Design review of a minibinder against a Frankia acyl carrier protein

The binder covered a mostly helical surface of an acyl carrier protein from an unclassified Frankia, where exposed isoleucines and valines lay among serines and acidic side chains.

Target sequence: MSDNSAPDIIEALAAEYSRIKGVRRDLRASDRIVEDLRIDSISAIEMLVRVEELLGISIVADPRIAGLSTIGDILELVAVIRSGAEPTAERTA

Starting minibinder, 73 residues: QLLAFLRLLRAVDFRGGPREAIRVMRRRGLAERFRRAEEGPHPDEERFAEVYRESFRALKEYRDEAERRRRAA

Predicted structure:
């Protein structure tokens, strides 16, 4: 329990989901954000901001959020952001 | 869909953060109205445009007031 694995991120998303919606629900990677969870754009941002605070990363400003469809998509984006933080735009073009 | 509120924040050039913007929307009852207008896939475009304008104004007023406080400090 010392790492921020996918289950830890899902639990954080679920906690925020419960605070926003007033109901308790386990989240699955396969859950569709709009169709299954009925999350609107404001609530989605609240959930993403909570993860930003927990992990100390920037998600909402990332243009790749346009492609998010499922909870699993959030997990993948978070993983990419955490591992793909590039300090310098270095290229050998 | 998921980007509607972000597009609004970008259009306002809101400097606070998304959490602060959401608080402004909630205090004015605009969060529920924006969400409802966002859900209509069909001829609610006039209603969405109205809610969008009201939300834009509210966020801009907040942003402008916050900037005035910052300059006064």
């Amino acid at each position: 329990m010392s790492d921020n694995s996918a289950p830890d991120i899902i639990e954080a998303l679920a906690a925020e989901y419960s605070r926003i919606k007033g109901v308790r629900r386990d989240l699955r990677a396969s859950d569709r954000i709009v169709e299954d969870l009925r999350i609107d754009s404001i609530s989605a941002i609240e959930m993403l901001v909570r993860v930003e605070e927990l992990l100390g990363i920037s998600i909402v400003a990332d243009p790749r959020i346009a492609g998010l469809s499922t909870i699993g998509d959030i997990l993948e984006l978070v993983a990419v952001i955490r591992s793909g933080a590039e300090p310098t735009a270095e290229r050998t073009a | 869909q998921l980007l509607a509120f972000l597009r609004l924040l970008r259009a306002v050039d809101f400097r606070g953060g998304p959490r602060e913007a959401i608080r402004v929307m909630r205090r004015r009852g605009l969060a529920e109205r924006f969400r409802r207008a966002e859900e209509g896939p069909h001829p609610d475009e006039e209603r969405f445009a109205e809610v969008y304008r009201e939300s834009f104004r509210a966020l801009k007023e907040y942003r402008d007031e916050a900037e005035r406080r910052r300059r006064a400090a």

All structures and binding outcomes here were computed, with no affinity measurements behind them. Each round changed the best design so far, called the parent.

Round 1. Versus the parent, L2K/R26A was predicted to bind far worse. The binder's L2, in the N-terminal loop, had rested on target I33 and V34, while R26 in helix 2 had formed a salt bridge with target E46. The variant could not be placed reliably, so neither change could be singled out. Both were dropped.

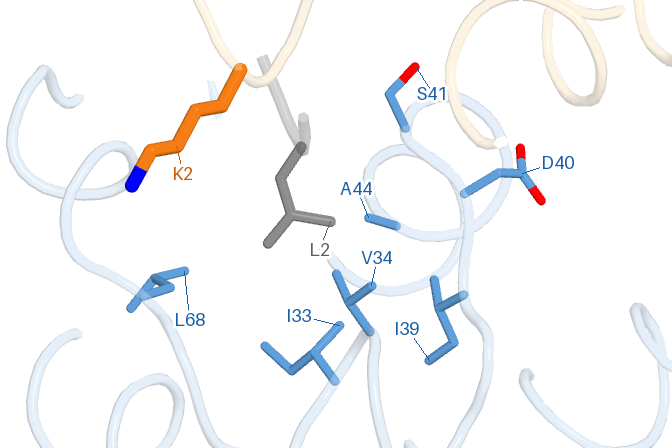
L2K overlaid on the parent's pose near target I33 and V34, with the old side chain gray, the new one orange and target residues blue. Only one of the repeated predictions is pictured each time, with dashes for its possible hydrogen bonds; only those that persist from model to model count as bonds in the text.

Round 2. For mutant L3A/I22V, predicted binding was greatly diminished. Loop residue L3 had touched target A66, and I22 in helix 2 had nestled against target I42, I45 and E46. Shortening both may have removed needed packing, though there was no dependable model of the new complex. The starting design stayed.

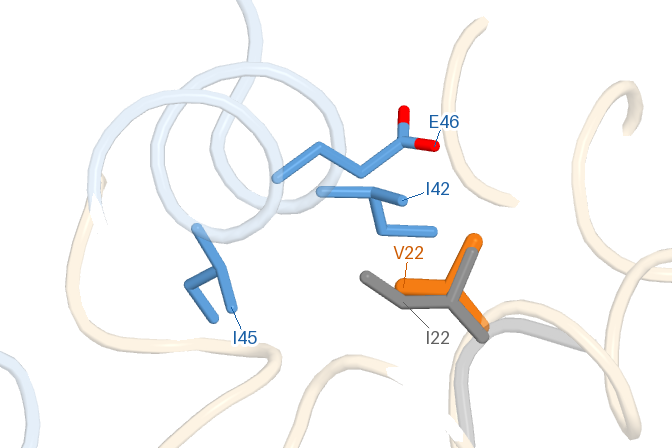
I22V overlaid on the parent's pose, with target I42, I45 and E46.

Round 3. Swapping in A4R/G17S gave a stronger predicted binder, which became the parent. Position 4 in helix 1 only grazed target S41 before and after, and loop position 17 had no lasting contact either way. Arginine might have complemented the acidic target from a distance, but direct contacts did not explain the gain.

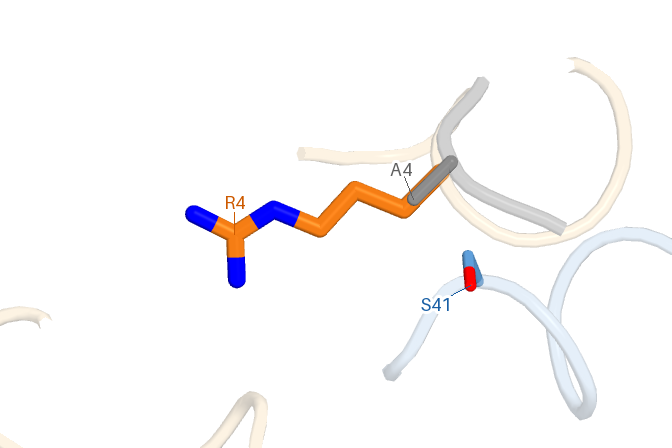
A4R beside target S41.

Round 4. With F34Y/R35Q, predicted binding moved in neither direction appreciably. In helix 3, tyrosine covered target I42 as phenylalanine had. Q35 traded arginine's salt bridges with target D40 and E46 for hydrogen bonds to D40 and S43 and packing against I42, perhaps an even exchange. The parent was retained.

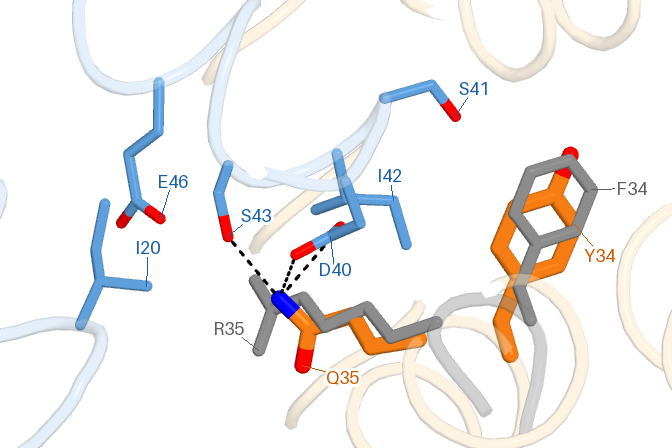
F34Y/R35Q with target D40, I42, S43 and E46.

Round 5. The model suggested that L2R/E38N severely hindered recognition of the target. The binder's E38, in helix 3, had hydrogen-bonded to both the backbone and side chain of target S41, which a shorter, neutral asparagine might do poorly. However, L2 changed too, and the variant's placement was too uncertain to separate their effects. Neither was kept.

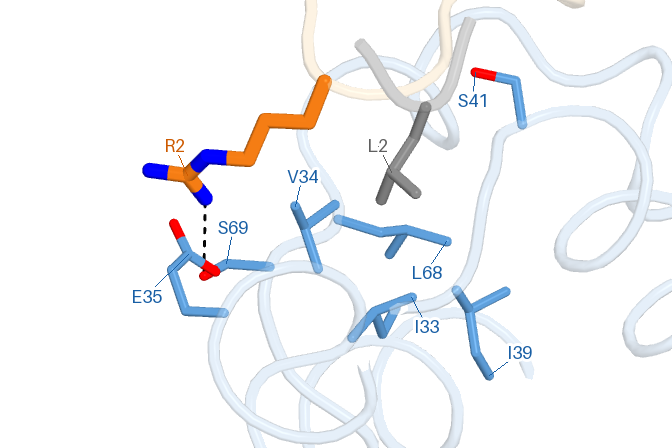
L2R near target I33, V34 and L68.

Round 6. The Q1Y/E38T substitution sharply reduced predicted affinity and was discarded. Q1, at the binder's tip, had only brushed target S41, so suspicion fell on E38, whose reach and carboxylate threonine lacked. Without a trustworthy bound structure, this remained an inference.

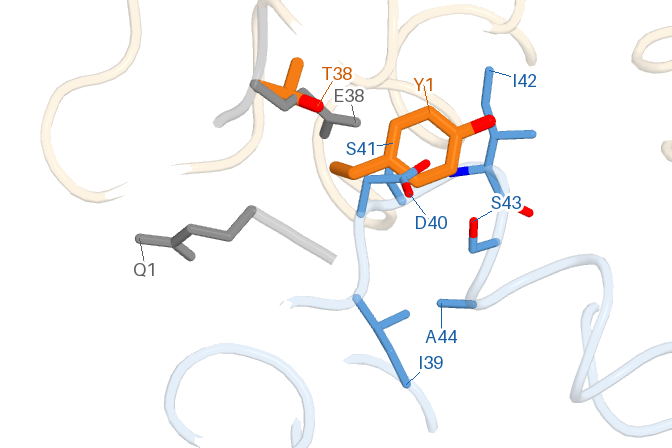
Q1Y/E38T overlaid on the parent's pose, with target D40, S41 and I42.

Round 7. Versus the parent, R26E/E39M was predicted to bind better. E39 in helix 3 had made no sustained contact, whereas methionine lay against target V34, R38 and D40. Position 26 lost its salt bridge and now faced target E46 with a like charge, though it no longer put a positive charge near target R19. Binder L2, R35 and E38 also gained packing against target L68, I42 and D40, respectively. The added packing plausibly outweighed the lost bridge, and both changes were carried forward.

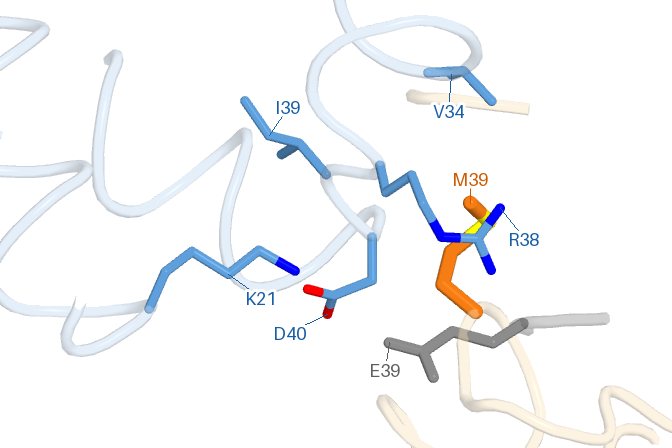
E39M with target V34, R38 and D40.

Round 8. Mutant M25V/E38K showed greatly diminished binding in the prediction and was set aside. M25 in helix 2 had scarcely reached target I42. Lysine at binder position 38 might have seemed a natural partner for target D40, but it could not accept hydrogen bonds from S41 as glutamate could. That was a plausible cause, although no reliable binding mode emerged.

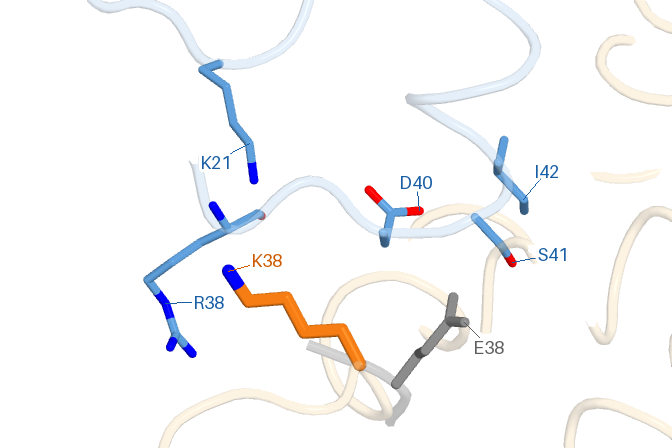
E38K overlaid on the parent's pose, with target R38, D40 and S41.

Round 9. Swapping in R19K/I22T left a far weaker predicted binder, so the parent stood. In helix 2, lysine preserved the packing against target V49 and the salt bridge with E53. The smaller, more polar threonine only skimmed target I42 and E46, where isoleucine had sat snugly. This made I22T the likelier cause, and a new contact between binder P18 and target I45 did not compensate.

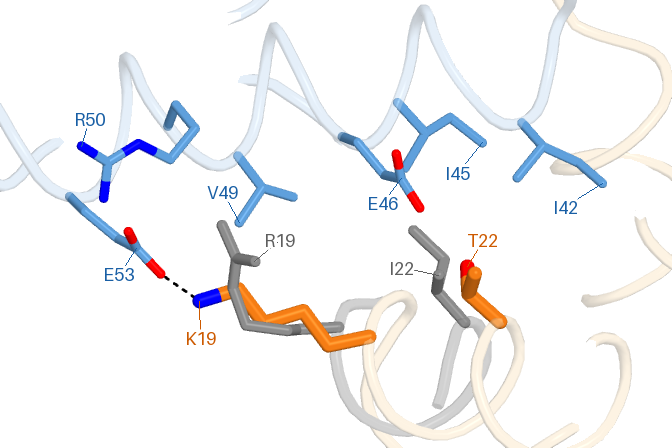
R19K/I22T with target I42, E46, V49 and E53.

Round 10. With R10F/P18A, predicted binding went steeply downward, and the pair was dropped. In helix 1, F10 lost arginine's faint contact with target V60. In helix 2, proline's fit against target V49 gave way to glancing contacts with I45, V49 and V60. Losing the ring's packing or rigidity may have mattered, even though binder F5 and L6 both gained contact with target I45.

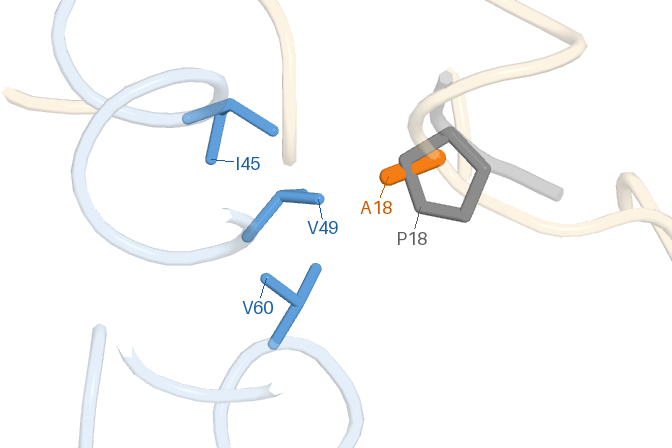
P18A with target I45, V49 and V60.

Round 11. The model suggested that L6I/F34M left recognition essentially unaffected. I6 in helix 1 kept leucine's contacts with target V60 and I65 and added I45, which binder F5 now reached too. M34 still covered target I42. These hydrophobic replacements appeared tolerable together, but did not displace the parent.

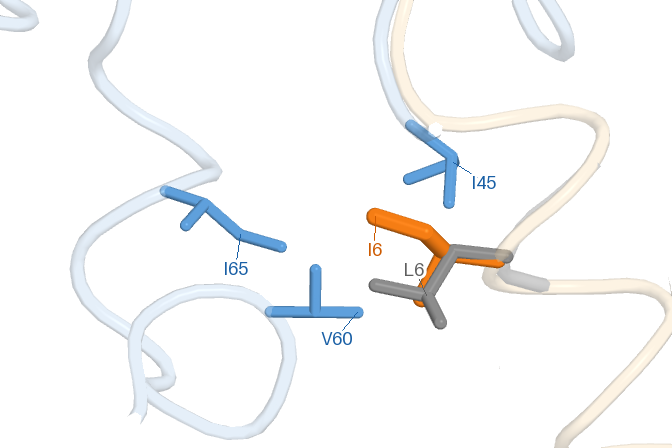
L6I with target I45, V60 and I65.

Round 12. The L6R/A31L substitution reduced predicted affinity and was not adopted. R6 stayed against target I65 but exchanged packing on V60 for hydrogen bonds to the V60 and A61 backbones. L31 in helix 3 settled onto target I42, which alanine had hardly touched, while binder M39 lost target V34. Accommodating the larger side chains may have cost more than the new contacts returned.

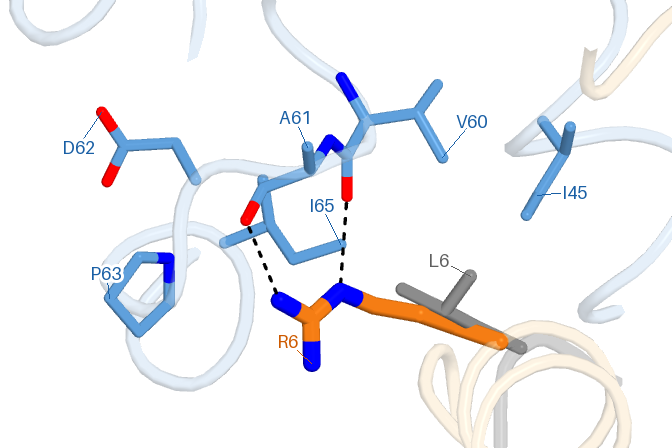
L6R with target V60, A61 and I65.

Round 13. Versus the parent, L3H/F5I was predicted to bind far worse and was discarded. Histidine lost leucine's hold on target I65 and A66, whereas I5 in helix 1 kept the backbone hydrogen bond to target S41 and the packing against S41 and I42. Other contacts shifted, with binder L6 leaving target V60 for A66 and binder P18 leaving target V49. Either change could have disturbed the fit.

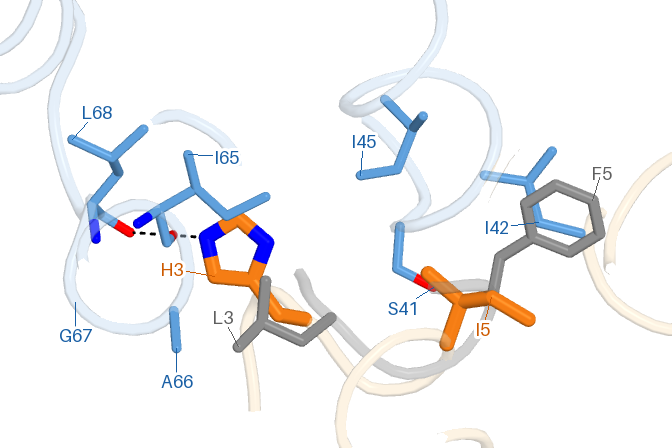
L3H/F5I with target S41, I42, I65 and A66.

Round 14. For mutant E38D/M39F, computed binding was diminished. D38 retained the hydrogen bonds to target S41 but no longer pressed against D40 or S41. F39 kept target R38 while losing V34 and D40, suggesting that a rigid ring followed this surface less well than flexible methionine. Either change could have contributed, and neither was kept.

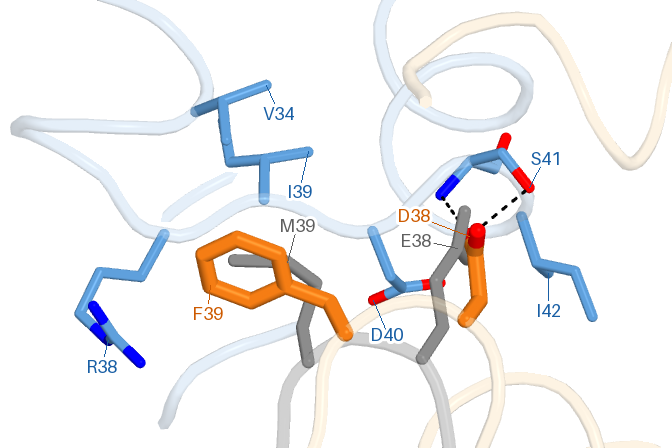
E38D/M39F with target V34, R38, D40 and S41.

Round 15. Swapping in L3Y/A31L produced a weaker predicted binder, leaving the parent in place. Tyrosine held target A66 but lost I65, and L31 again leaned on target I42. Both variants containing A31L had now fallen behind despite that added contact, although it was never tested alone.

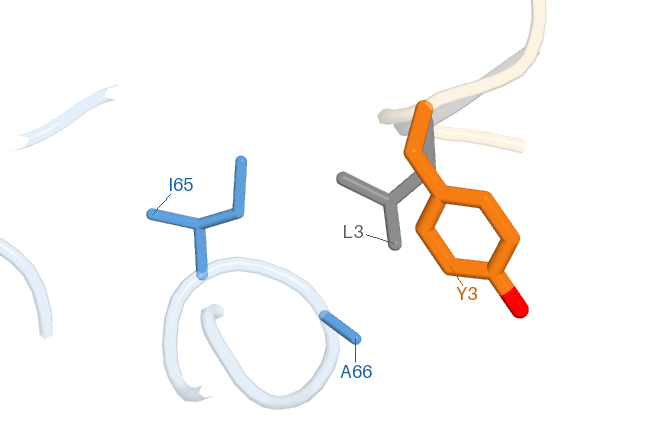
L3Y with target I65 and A66.

Round 16. With Q1H/F5M, the predicted direction for binding was downward, and the parent stayed. The binder's first residue remained peripheral, brushing target L68 instead of V34 and S41. M5 kept the backbone hydrogen bond and the packing at target S41 and I42, and added I45. The contacts offered no clear explanation, though the aromatic ring may have fitted better.

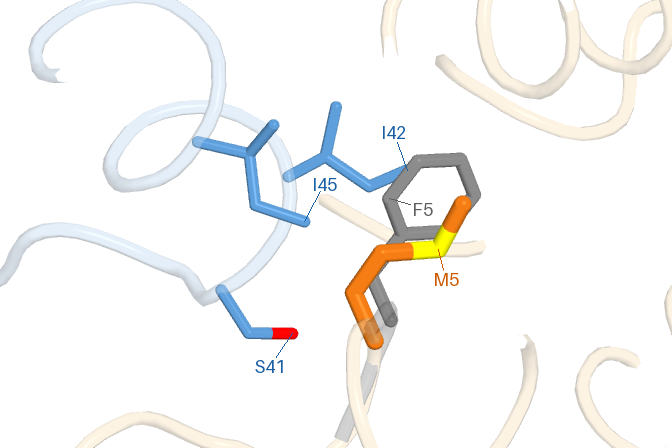
F5M with target S41, I42 and I45.

Round 17. The model suggested that P18A/E38D hindered recognition, and the pair was dropped. Alanine again loosened the contact with target V49. Aspartate kept its hydrogen bonds to target S41 and its packing against D40, but lost its packing against S41. Binder L2 and M39 also lost target L68 and V34, respectively, consistent with a looser fit.

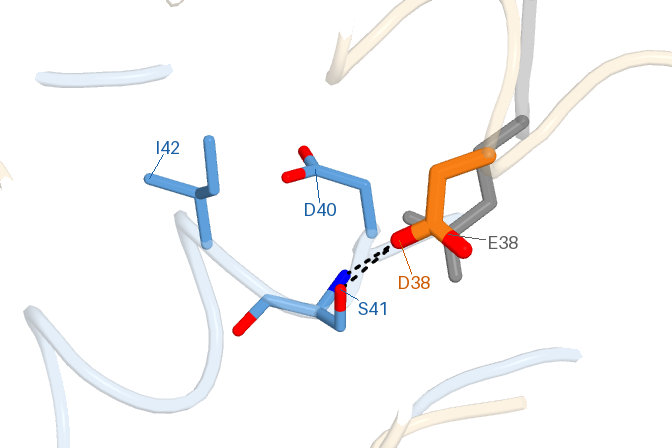
E38D with target D40, S41 and I42.

Round 18. The L2P/L6D substitution enhanced predicted affinity and was carried forward. Proline gave up leucine's contacts with target I33, V34 and L68, and D6 kept target I65 but lost V60. The binder's N-terminal loop rearranged: Q1 came against target E35, and L3 moved from target I65 and A66 to S41 and A44. This new seating may have driven the gain, though neither change was isolated. It also suggested that lost L2 packing alone did not explain rounds 1 and 5.

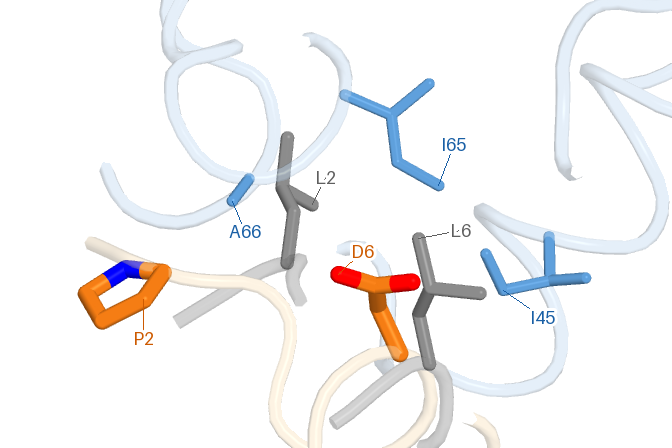
L2P/L6D with the earlier binder overlaid on the variant's pose, showing target I45, I65 and A66.

The best design came from round 18. It carried L2P/A4R/L6D/G17S/R26E/E39M, had a confidently modelled interface and was predicted to bind far better than the start.

Final sequence: QPLRFDRLLRAVDFRGSPREAIRVMERRGLAERFRRAEMGPHPDEERFAEVYRESFRALKEYRDEAERRRRAA

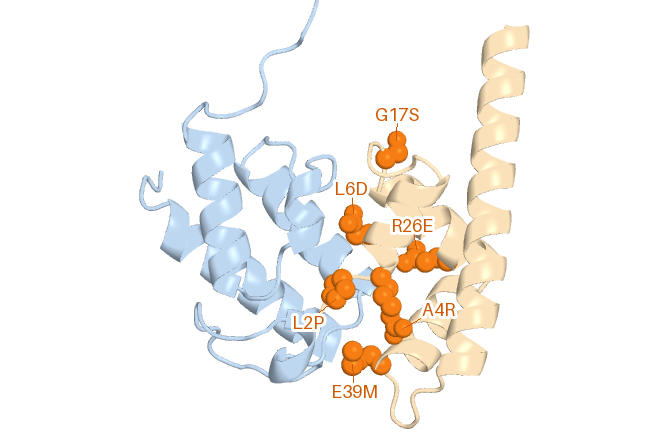
The final complex, with the target pale blue, the binder pale orange and side chains that differ from the start as orange spheres.

Overall, the predictions favored hydrogen bonds to target S41 combined with hydrophobic cover over target I42, I45 and V49. The binder's E38 side chain and F5 backbone supplied those bonds, and glutamate was preferred despite lying near target D40. The cover came from phenylalanine at binder position 5, proline at 18, isoleucine at 22 and a large side chain at 34, where tyrosine and methionine were tolerated alongside phenylalanine. At the edges, the favored design had a positive residue at 19 facing target E53, methionine at 39 against target R38 and D40, and leucine at 3 accompanied by P2 and D6.

The predictions disfavored variants that replaced binder E38, L3 or F5, shrank positions 18 or 22, put positive charge at 2 or 6, or introduced L31 or F39. Because changes always came in pairs, each preference remained an inference. Preserving the fit around target S41 and the adjoining hydrophobic surface was a better guide to predicted binding than simply adding contacts or pairing opposite charges.